# Side-chain substitutions at a minibinder interface

The target is a dinitrogenase iron-molybdenum cofactor biosynthesis domain-containing protein from Bacteroidia.

Target sequence: MADKGFNIKVLVPTEDGFTISEQGIENAPYYLCYNISNRSYQLAEKHKAREIFNDKSENVTAINDIVIKLKIDFILCKTENNAVRCGFIKPQTNEINKMLNILIDMVDQKKELLFFNQ

Starting minibinder sequence: SEELIREVLDASKHARNEFIAALNIYLRLEYAMLQEIKRNPPGERERIEREYERIFLEAVRRLRERLAQ

All structures here are computer models, and the binding effects are predicted from them rather than measured.

## The binder's loop and flanking helices

Versus the starting design, the Asn17His/Glu30Asp/Arg64Ile variant is predicted to be a far weaker binder. Originally, the binder's Glu30 rests against target Met106, Arg64 on helix 3 grazes the target's C-terminal tail, and Asn17 in the loop has no lasting partner. The variant cannot be placed reliably on the target, so the cause remains open and the starting sequence stays as the working design.

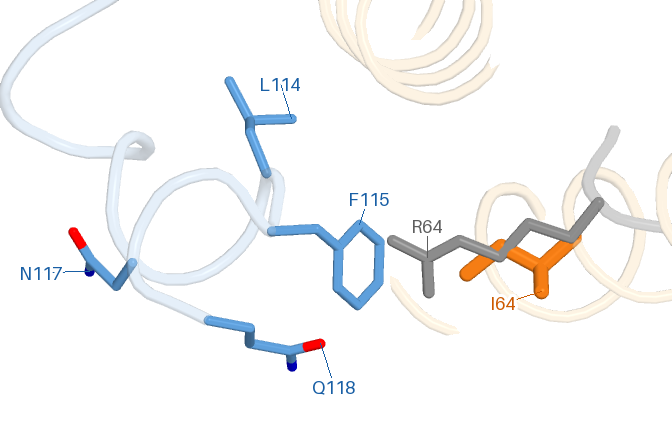
Arg64Ile is shown near target Leu114, Phe115, Asn117 and Gln118, with the old side chain gray, the new one orange and target residues blue. In every panel, a dashed line is a polar contact in that particular model; some don't hold up in repeat predictions, and the text doesn't count them.

For Asp10Glu/Asn17Ser/Glu18Lys, predicted binding is higher. Binder positions 10 and 17 make no steady contact before or after, but Lys18, unlike the glutamate, lies against target Phe116. The binder's Ala22 and Leu23 also gain packing around target Leu114, while Arg16 loses its salt bridge to target Asp73. Added nonpolar contact may outweigh that loss. This variant becomes the working design.

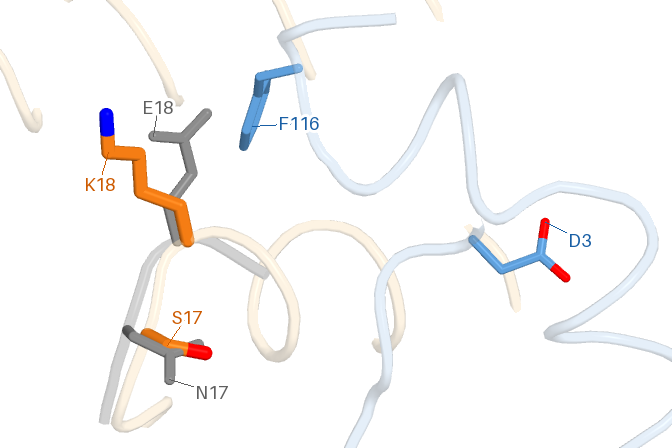
Glu18Lys and Asn17Ser are shown with target Asp3 and Phe116.

## The face of the binder's helix 2

Introduced into this binder, Tyr26Asn/Leu27Glu/Leu63Gln is a large predicted setback. In the working design, Tyr26 covers target Met106 and Lys110, Leu27 sits among target Phe74, Ile89, Leu103 and Met106, and Leu63 meets target Phe116. No dependable binding mode emerges for the variant. All three replacements are more polar, and a carboxylate at 27 would plausibly be costly to bury.

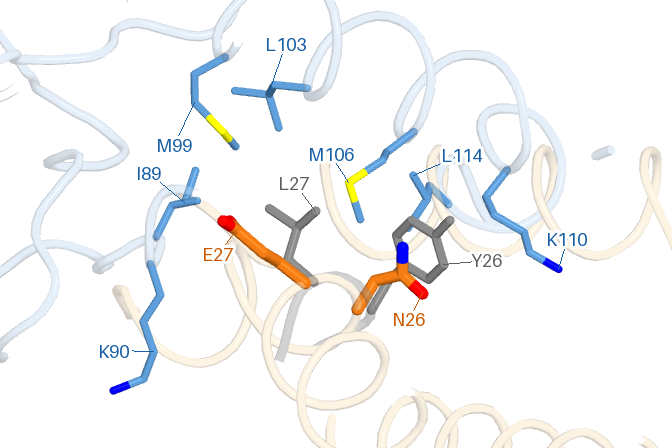
Tyr26Asn and Leu27Glu, laid onto the earlier design's pose, are shown near target Ile89, Leu103, Met106 and Lys110.

The Ile20Ser/Leu27Val/Arg64Glu variant is expected to bind much less avidly than the working design. Ser20 hydrogen-bonds to target Asp73 but gives up the isoleucine's packing on target Ile8 and Phe74. The shorter Val27 also loses Phe74, and Glu64 merely brushes target Asn117 where arginine lay on Phe116. A new hydrogen bond seems poor compensation for the lost nonpolar contact.

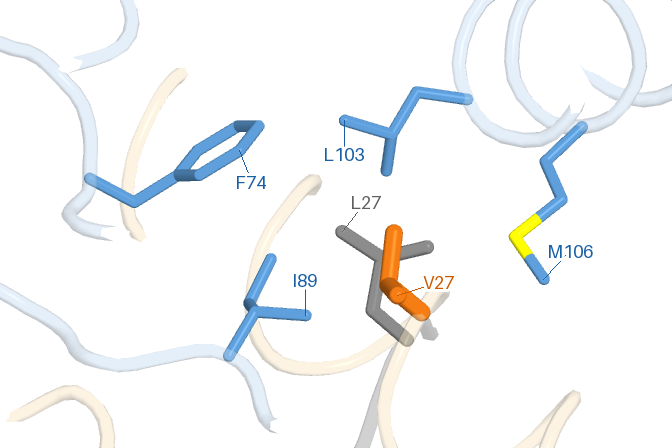
Leu27Val is shown with target Phe74, Ile89, Leu103 and Met106.

The expectation is that Ser17Asn/Lys18Glu/Arg64Lys leaves binding about unchanged. Binder positions 18 and 64 both release target Phe116, but Lys64 hydrogen-bonds to target Asn117 and Arg16 recovers its salt bridge with target Asp73. Since positions 17 and 18 revert here at no net cost, the earlier gain cannot simply be credited to Lys18. The working design is retained.

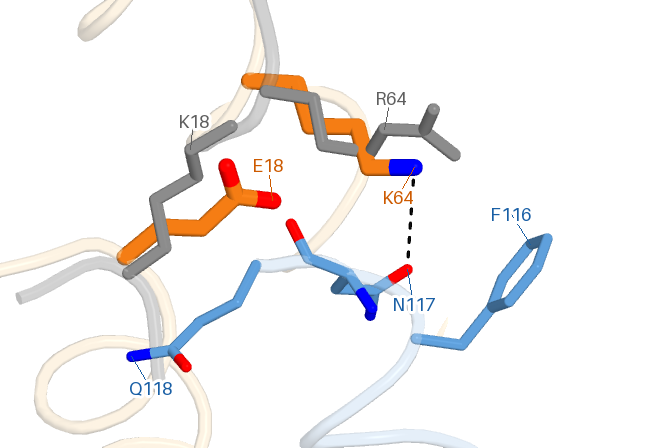
Arg64Lys and Lys18Glu are shown with target Phe116, Asn117 and Gln118.

Versus the working design, Lys18Glu/Phe19Val/Tyr26Arg is modelled as a much weaker binder. Phe19 spans target Phe6, Ile8, Leu114 and Phe115, whereas valine reaches only Phe6. Arg26 keeps target Met106 but loses Lys110, whose charge it shares, and Glu18 has no steady partner. Because the preceding variant tolerates Glu18, the loss of the aromatic rings is the likelier cause.

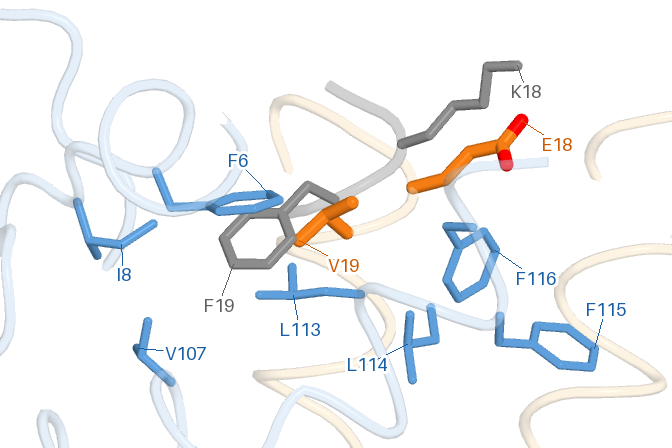
Phe19Val and Lys18Glu are shown near target Phe6, Ile8, Leu114, Phe115 and Phe116.

For Leu23Gln, predicted binding is far lower. The leucine nestles among target Ile8, Phe74, Val107 and Leu114, and with glutamine the model finds no convincing complex. This single substitution isolates the position. The two side chains are similar in size, so the likely difficulty is an amide stripped of water in a hydrocarbon pocket.

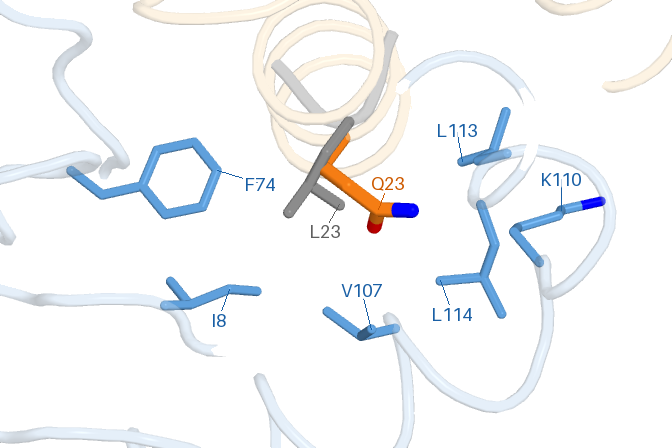
Leu23Gln is shown with target residues including Ile8, Phe74, Val107 and Leu114.

Leu23Arg/Tyr26Phe/Glu30Lys is likewise expected to be a severe setback. Again there is no trustworthy arrangement from which to read new contacts. The binder's Tyr26 and Glu30 both adjoin target Met106, and changing them may contribute, but a charged residue in the pocket that rejects glutamine could be explanation enough.

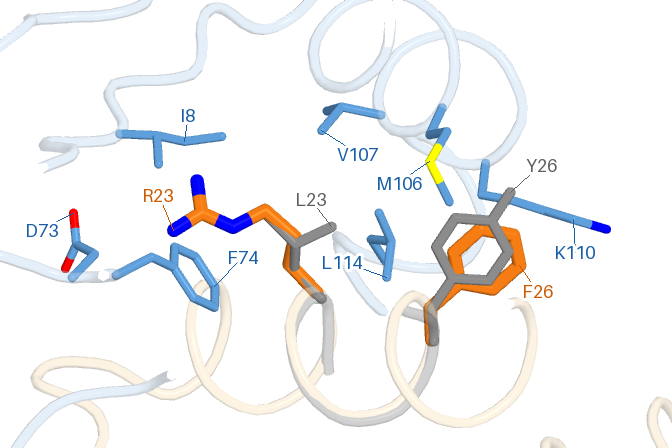
Leu23Arg and Tyr26Phe, laid onto the earlier design's pose, are shown near target Ile8, Phe74, Met106, Val107, Lys110 and Leu114.

The Phe19Leu/Leu27Ile/Leu57Ala variant is predicted to bind less avidly than the working design. Leu19 no longer reaches target Ile8, Ile27 loses target Phe74, and Ala57 withdraws from target Leu113. All remain nonpolar, which suggests that length and branching matter as well as hydrophobicity.

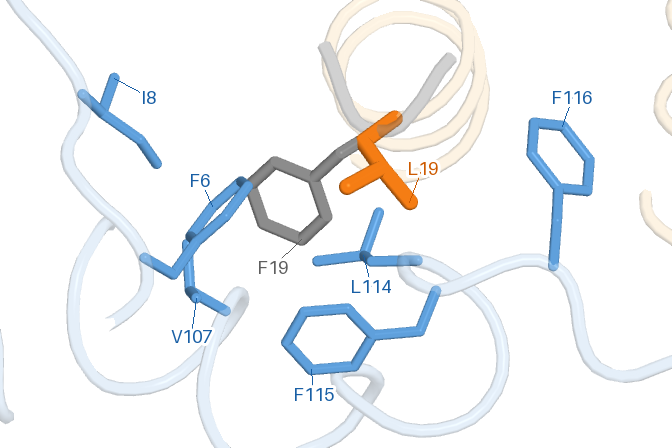
Phe19Leu is shown with target residues including Phe6, Ile8, Leu114 and Phe115.

The prediction is that Ala22Ile/Leu27Phe/Leu57Phe strengthens binding. Phe27 keeps all the leucine's partners and extends to target Val107. Phe57 stays on target Leu113, while Ile22 only skims target Leu114 and Asn117, without the alanine's packing. The binder's Arg64 gains a hydrogen bond to the backbone of target Asn117. Fuller occupation of the pocket at 27 is a plausible cause, though untested alone, and all three substitutions are carried forward.

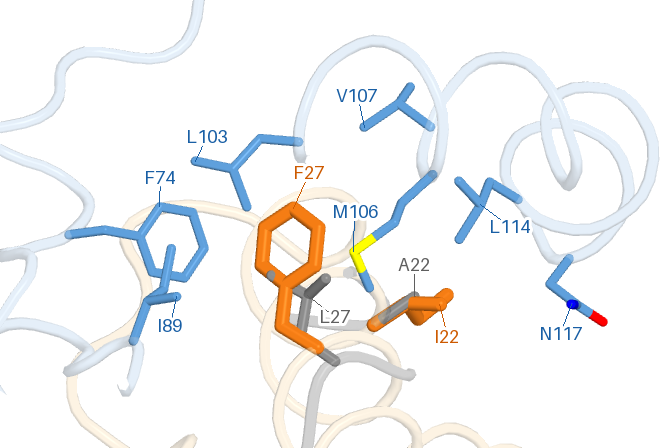
Leu27Phe and Ala22Ile are shown with target Phe74, Ile89, Leu103, Met106, Val107, Leu114 and Asn117.

## The rim around target Asp73 and Phe74

Versus the new working design, the His14Trp/Arg16Glu/Ile20Arg variant is predicted to be the weaker binder. Trp14 leaves the histidine's partner, target Arg85, for Asp73, Phe74, Cys86 and Gly87. Glu16 loses target Lys71. Arg20 forms a salt bridge with target Asp73 and a hydrogen bond to the backbone of Asn7, but abandons Phe74. These additions apparently fail to repay the lost packing.

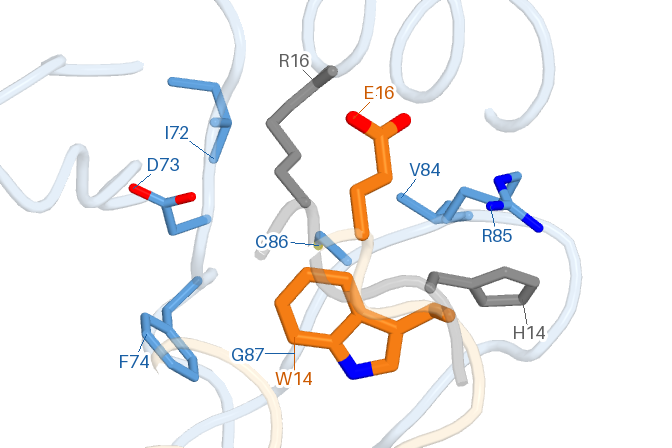
His14Trp and Arg16Glu are shown near target Asp73, Phe74, Arg85, Cys86 and Gly87.

For His14Trp alone, predicted binding is steady. Tryptophan rests on target Arg85 just as histidine does, so the larger ring offers no evident benefit and is not adopted. The preceding loss therefore probably involves binder position 16 or 20.

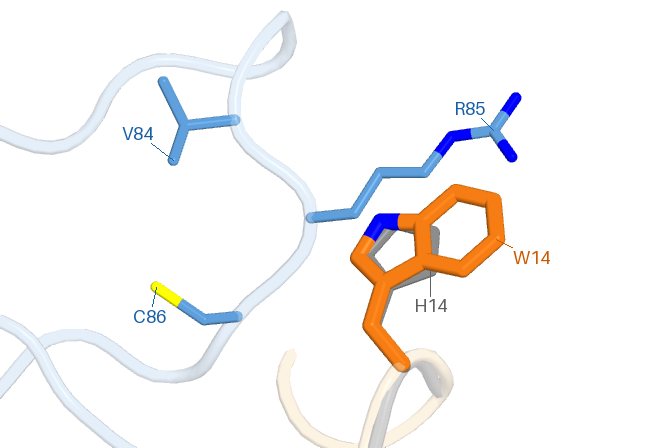
His14Trp is shown with target Val84, Arg85 and Cys86.

Introduced into the working design, Arg16Tyr/Asn24Phe/Val60Asn is predicted to be neutral. Tyr16 keeps target Lys71 and hydrogen-bonds to the backbone of Val67. Phe24 exchanges target Phe74 for Gly87 and Ile89, and Asn60 loses a marginal contact with target Asn117. These positions appear permissive, although opposing effects could cancel, and none of the substitutions is kept.

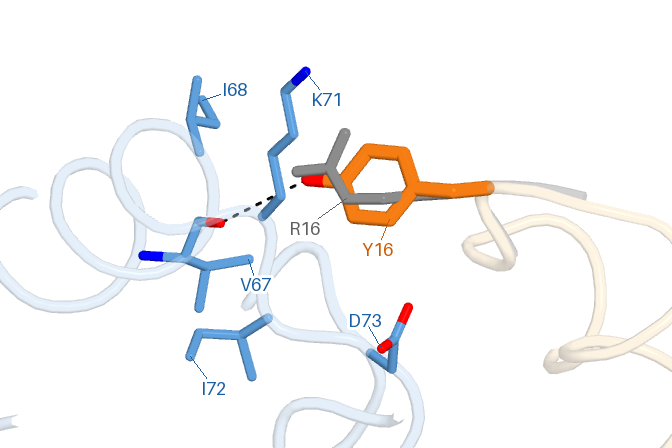
Arg16Tyr is shown with target residues including Val67, Lys71 and Asp73.

The Asn24Ser variant is predicted to bind more avidly than the working design. Serine lies against target Phe74 as asparagine does, while the binder's His14 gains target Cys86 and Ile22 settles on target Asn117. The substitution alone earns the credit, but its own contacts do not explain why; it may allow subtly better seating. Ser24 joins the working design.

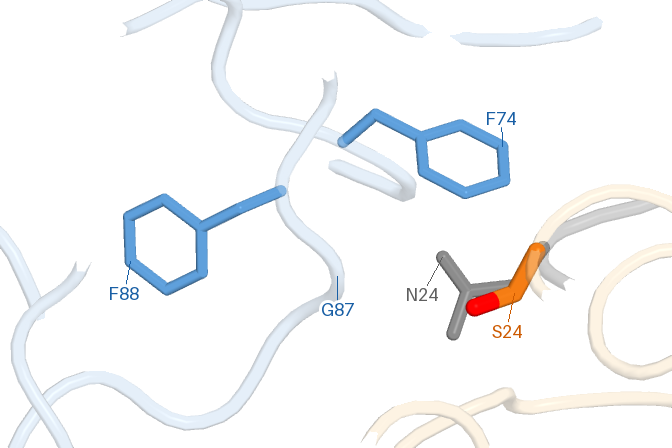
Asn24Ser is shown with target Phe74, Gly87 and Phe88.

## The groove beside the target's C-terminal helices

Ile20Tyr/Tyr26Phe/Phe56Leu is expected to weaken binding greatly. Tyr20 hydrogen-bonds to the backbone of target Asn7 but loses Phe74. Phe26 keeps its packing on target Met106 and Lys110 but lacks the hydroxyl that bonds to the Met106 backbone, and Leu56 scarcely reaches target Leu113, on which phenylalanine rests. Any of these losses could contribute.

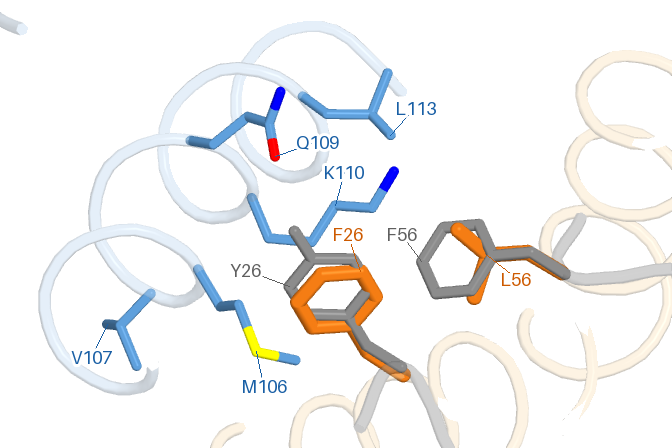
Tyr26Phe and Phe56Leu are shown with target Met106, Val107, Gln109, Lys110 and Leu113.

Versus the working design, the Ile20Asn/Phe27Leu/Arg64Tyr variant is computed to be far weaker. Asn20 still touches target Phe74 and adds a hydrogen bond to Asp73, but brings a polar group to a nonpolar contact. Leu27 loses target Phe74 and Val107, and Tyr64 forfeits the arginine's hydrogen bond to target Asn117. The result fits a preference for Ile20 and Phe27 without isolating either.

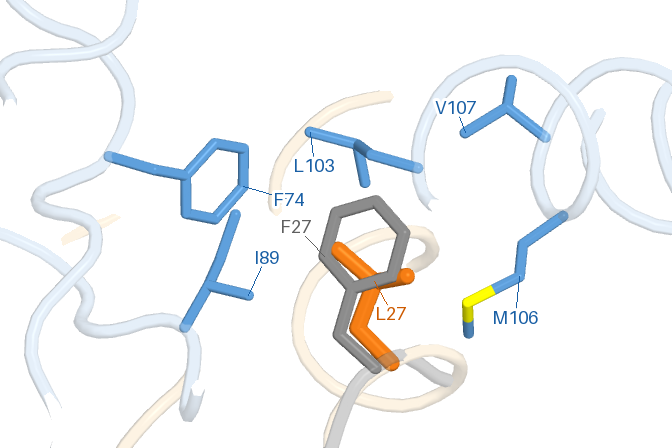
Phe27Leu is shown with target Phe74, Ile89, Leu103, Met106 and Val107.

For Tyr26Phe/Arg28Glu/Tyr31Phe, predicted binding holds steady. Glu28 replaces a salt bridge to target Glu80 with a like-charge encounter. However, Phe26 adds target Val107 and Leu114, Phe31 moves from target Lys90 to Ile89, Gln92, Met99 and Met106, and Glu30 pairs with target Lys110. These gains may offset the repulsion, and the hydroxyl of Tyr26 appears dispensable here. The working design stands.

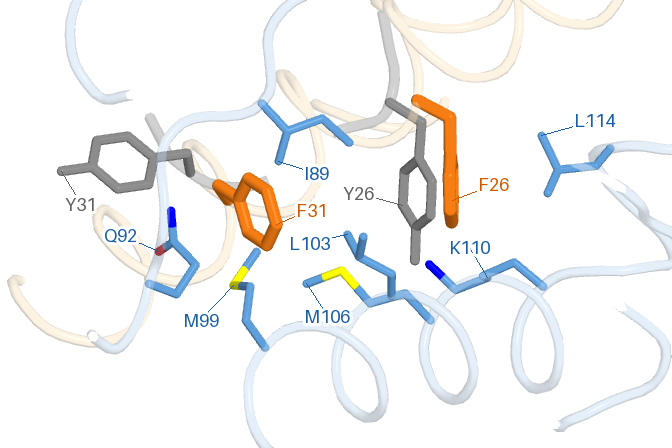
Tyr26Phe and Tyr31Phe are shown near target Ile89, Gln92, Met99, Met106, Lys110 and Leu114.

Introduced into this binder, Arg16Tyr/Phe19Leu/Leu23Val is a major predicted setback. Tyr16, tolerated earlier, keeps target Lys71. Leu19 exchanges target Phe6 and Gln118 for Leu114, and Val23 loses target Ile8 and Leu114, retaining Phe74 and shifting toward Met106 and Val107. Shortening two adjacent anchors probably leaves this end of the groove underfilled.

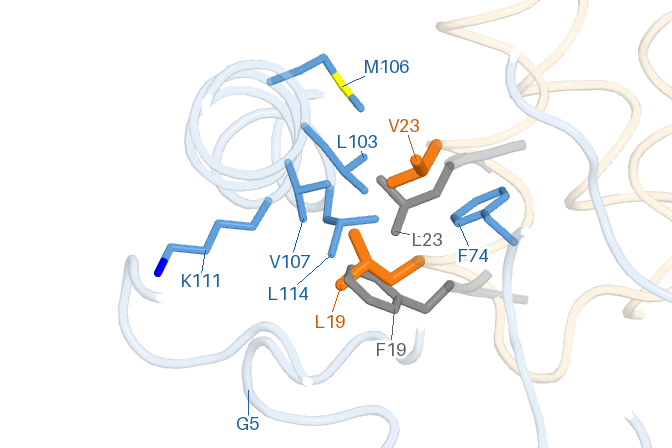
Leu23Val and Phe19Leu are shown with target residues including Phe74, Met106, Val107 and Leu114.

The Phe19Met variant is expected to bind about as well as the working design. Methionine keeps target Phe6 and trades Gln118 for Leu114 and Phe115. A long, flexible nonpolar chain thus seems able to stand in for the ring, though with no advantage, and Phe19 is retained.

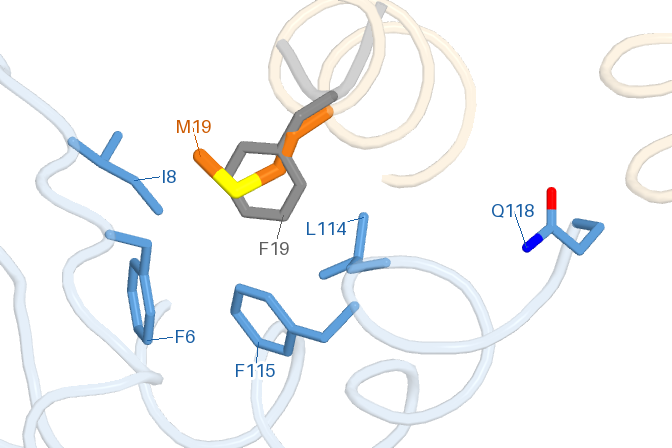
Phe19Met is shown with target Phe6, Ile8, Leu114, Phe115 and Gln118.

## The interface as a whole

The best design overall carries Asp10Glu/Asn17Ser/Glu18Lys/Ala22Ile/Asn24Ser/Leu27Phe/Leu57Phe. Its interface is modelled with confidence, and it is predicted to bind far better than the starting design.

Final sequence: SEELIREVLEASKHARSKFIAILSIYFRLEYAMLQEIKRNPPGERERIEREYERIFFEAVRRLRERLAQ

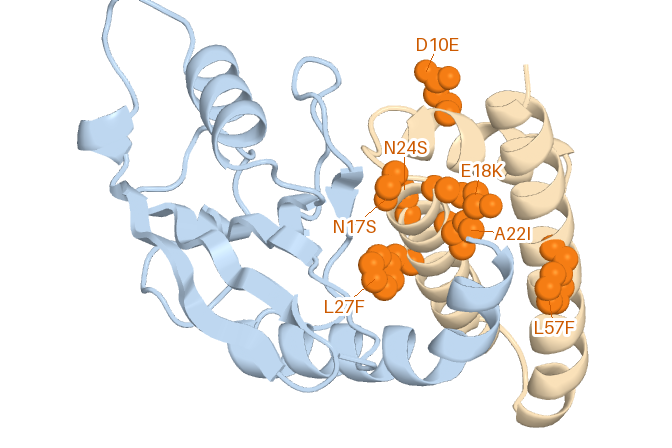
The final complex is shown with the target pale blue, the binder pale orange and side chains that differ from the start as orange spheres.

The predictions favor a continuous nonpolar face on the binder's helix 2. The clearest requirement is at position 23, where leucine fits against target Ile8, Phe74 and Leu114. Position 27 appears best served by phenylalanine, reaching target Phe74, Ile89, Leu103, Met106 and Val107. Position 19 accepts phenylalanine or methionine against target Phe6, position 20 favors isoleucine against target Phe74, and position 26 suits an aromatic ring over target Met106 and Lys110. At position 24, serine is preferred to asparagine.

On the binder's helix 3, bulky nonpolar residues at 56 and 57 cover target Leu113, and arginine or lysine at 64 can hydrogen-bond to target Asn117, although neither feature is tested alone. Binder positions 14, 16, 18, 28 and 31 appear more accommodating.

The models argue against polar or charged residues at binder positions 20, 23 and 27, and against shorter or more branched replacements such as valine at 19, 23 and 27. Outside position 23, that evidence comes from combined substitutions, but it is consistent: variants that trade central nonpolar packing for hydrogen bonds or salt bridges at the rim are predicted to bind less well.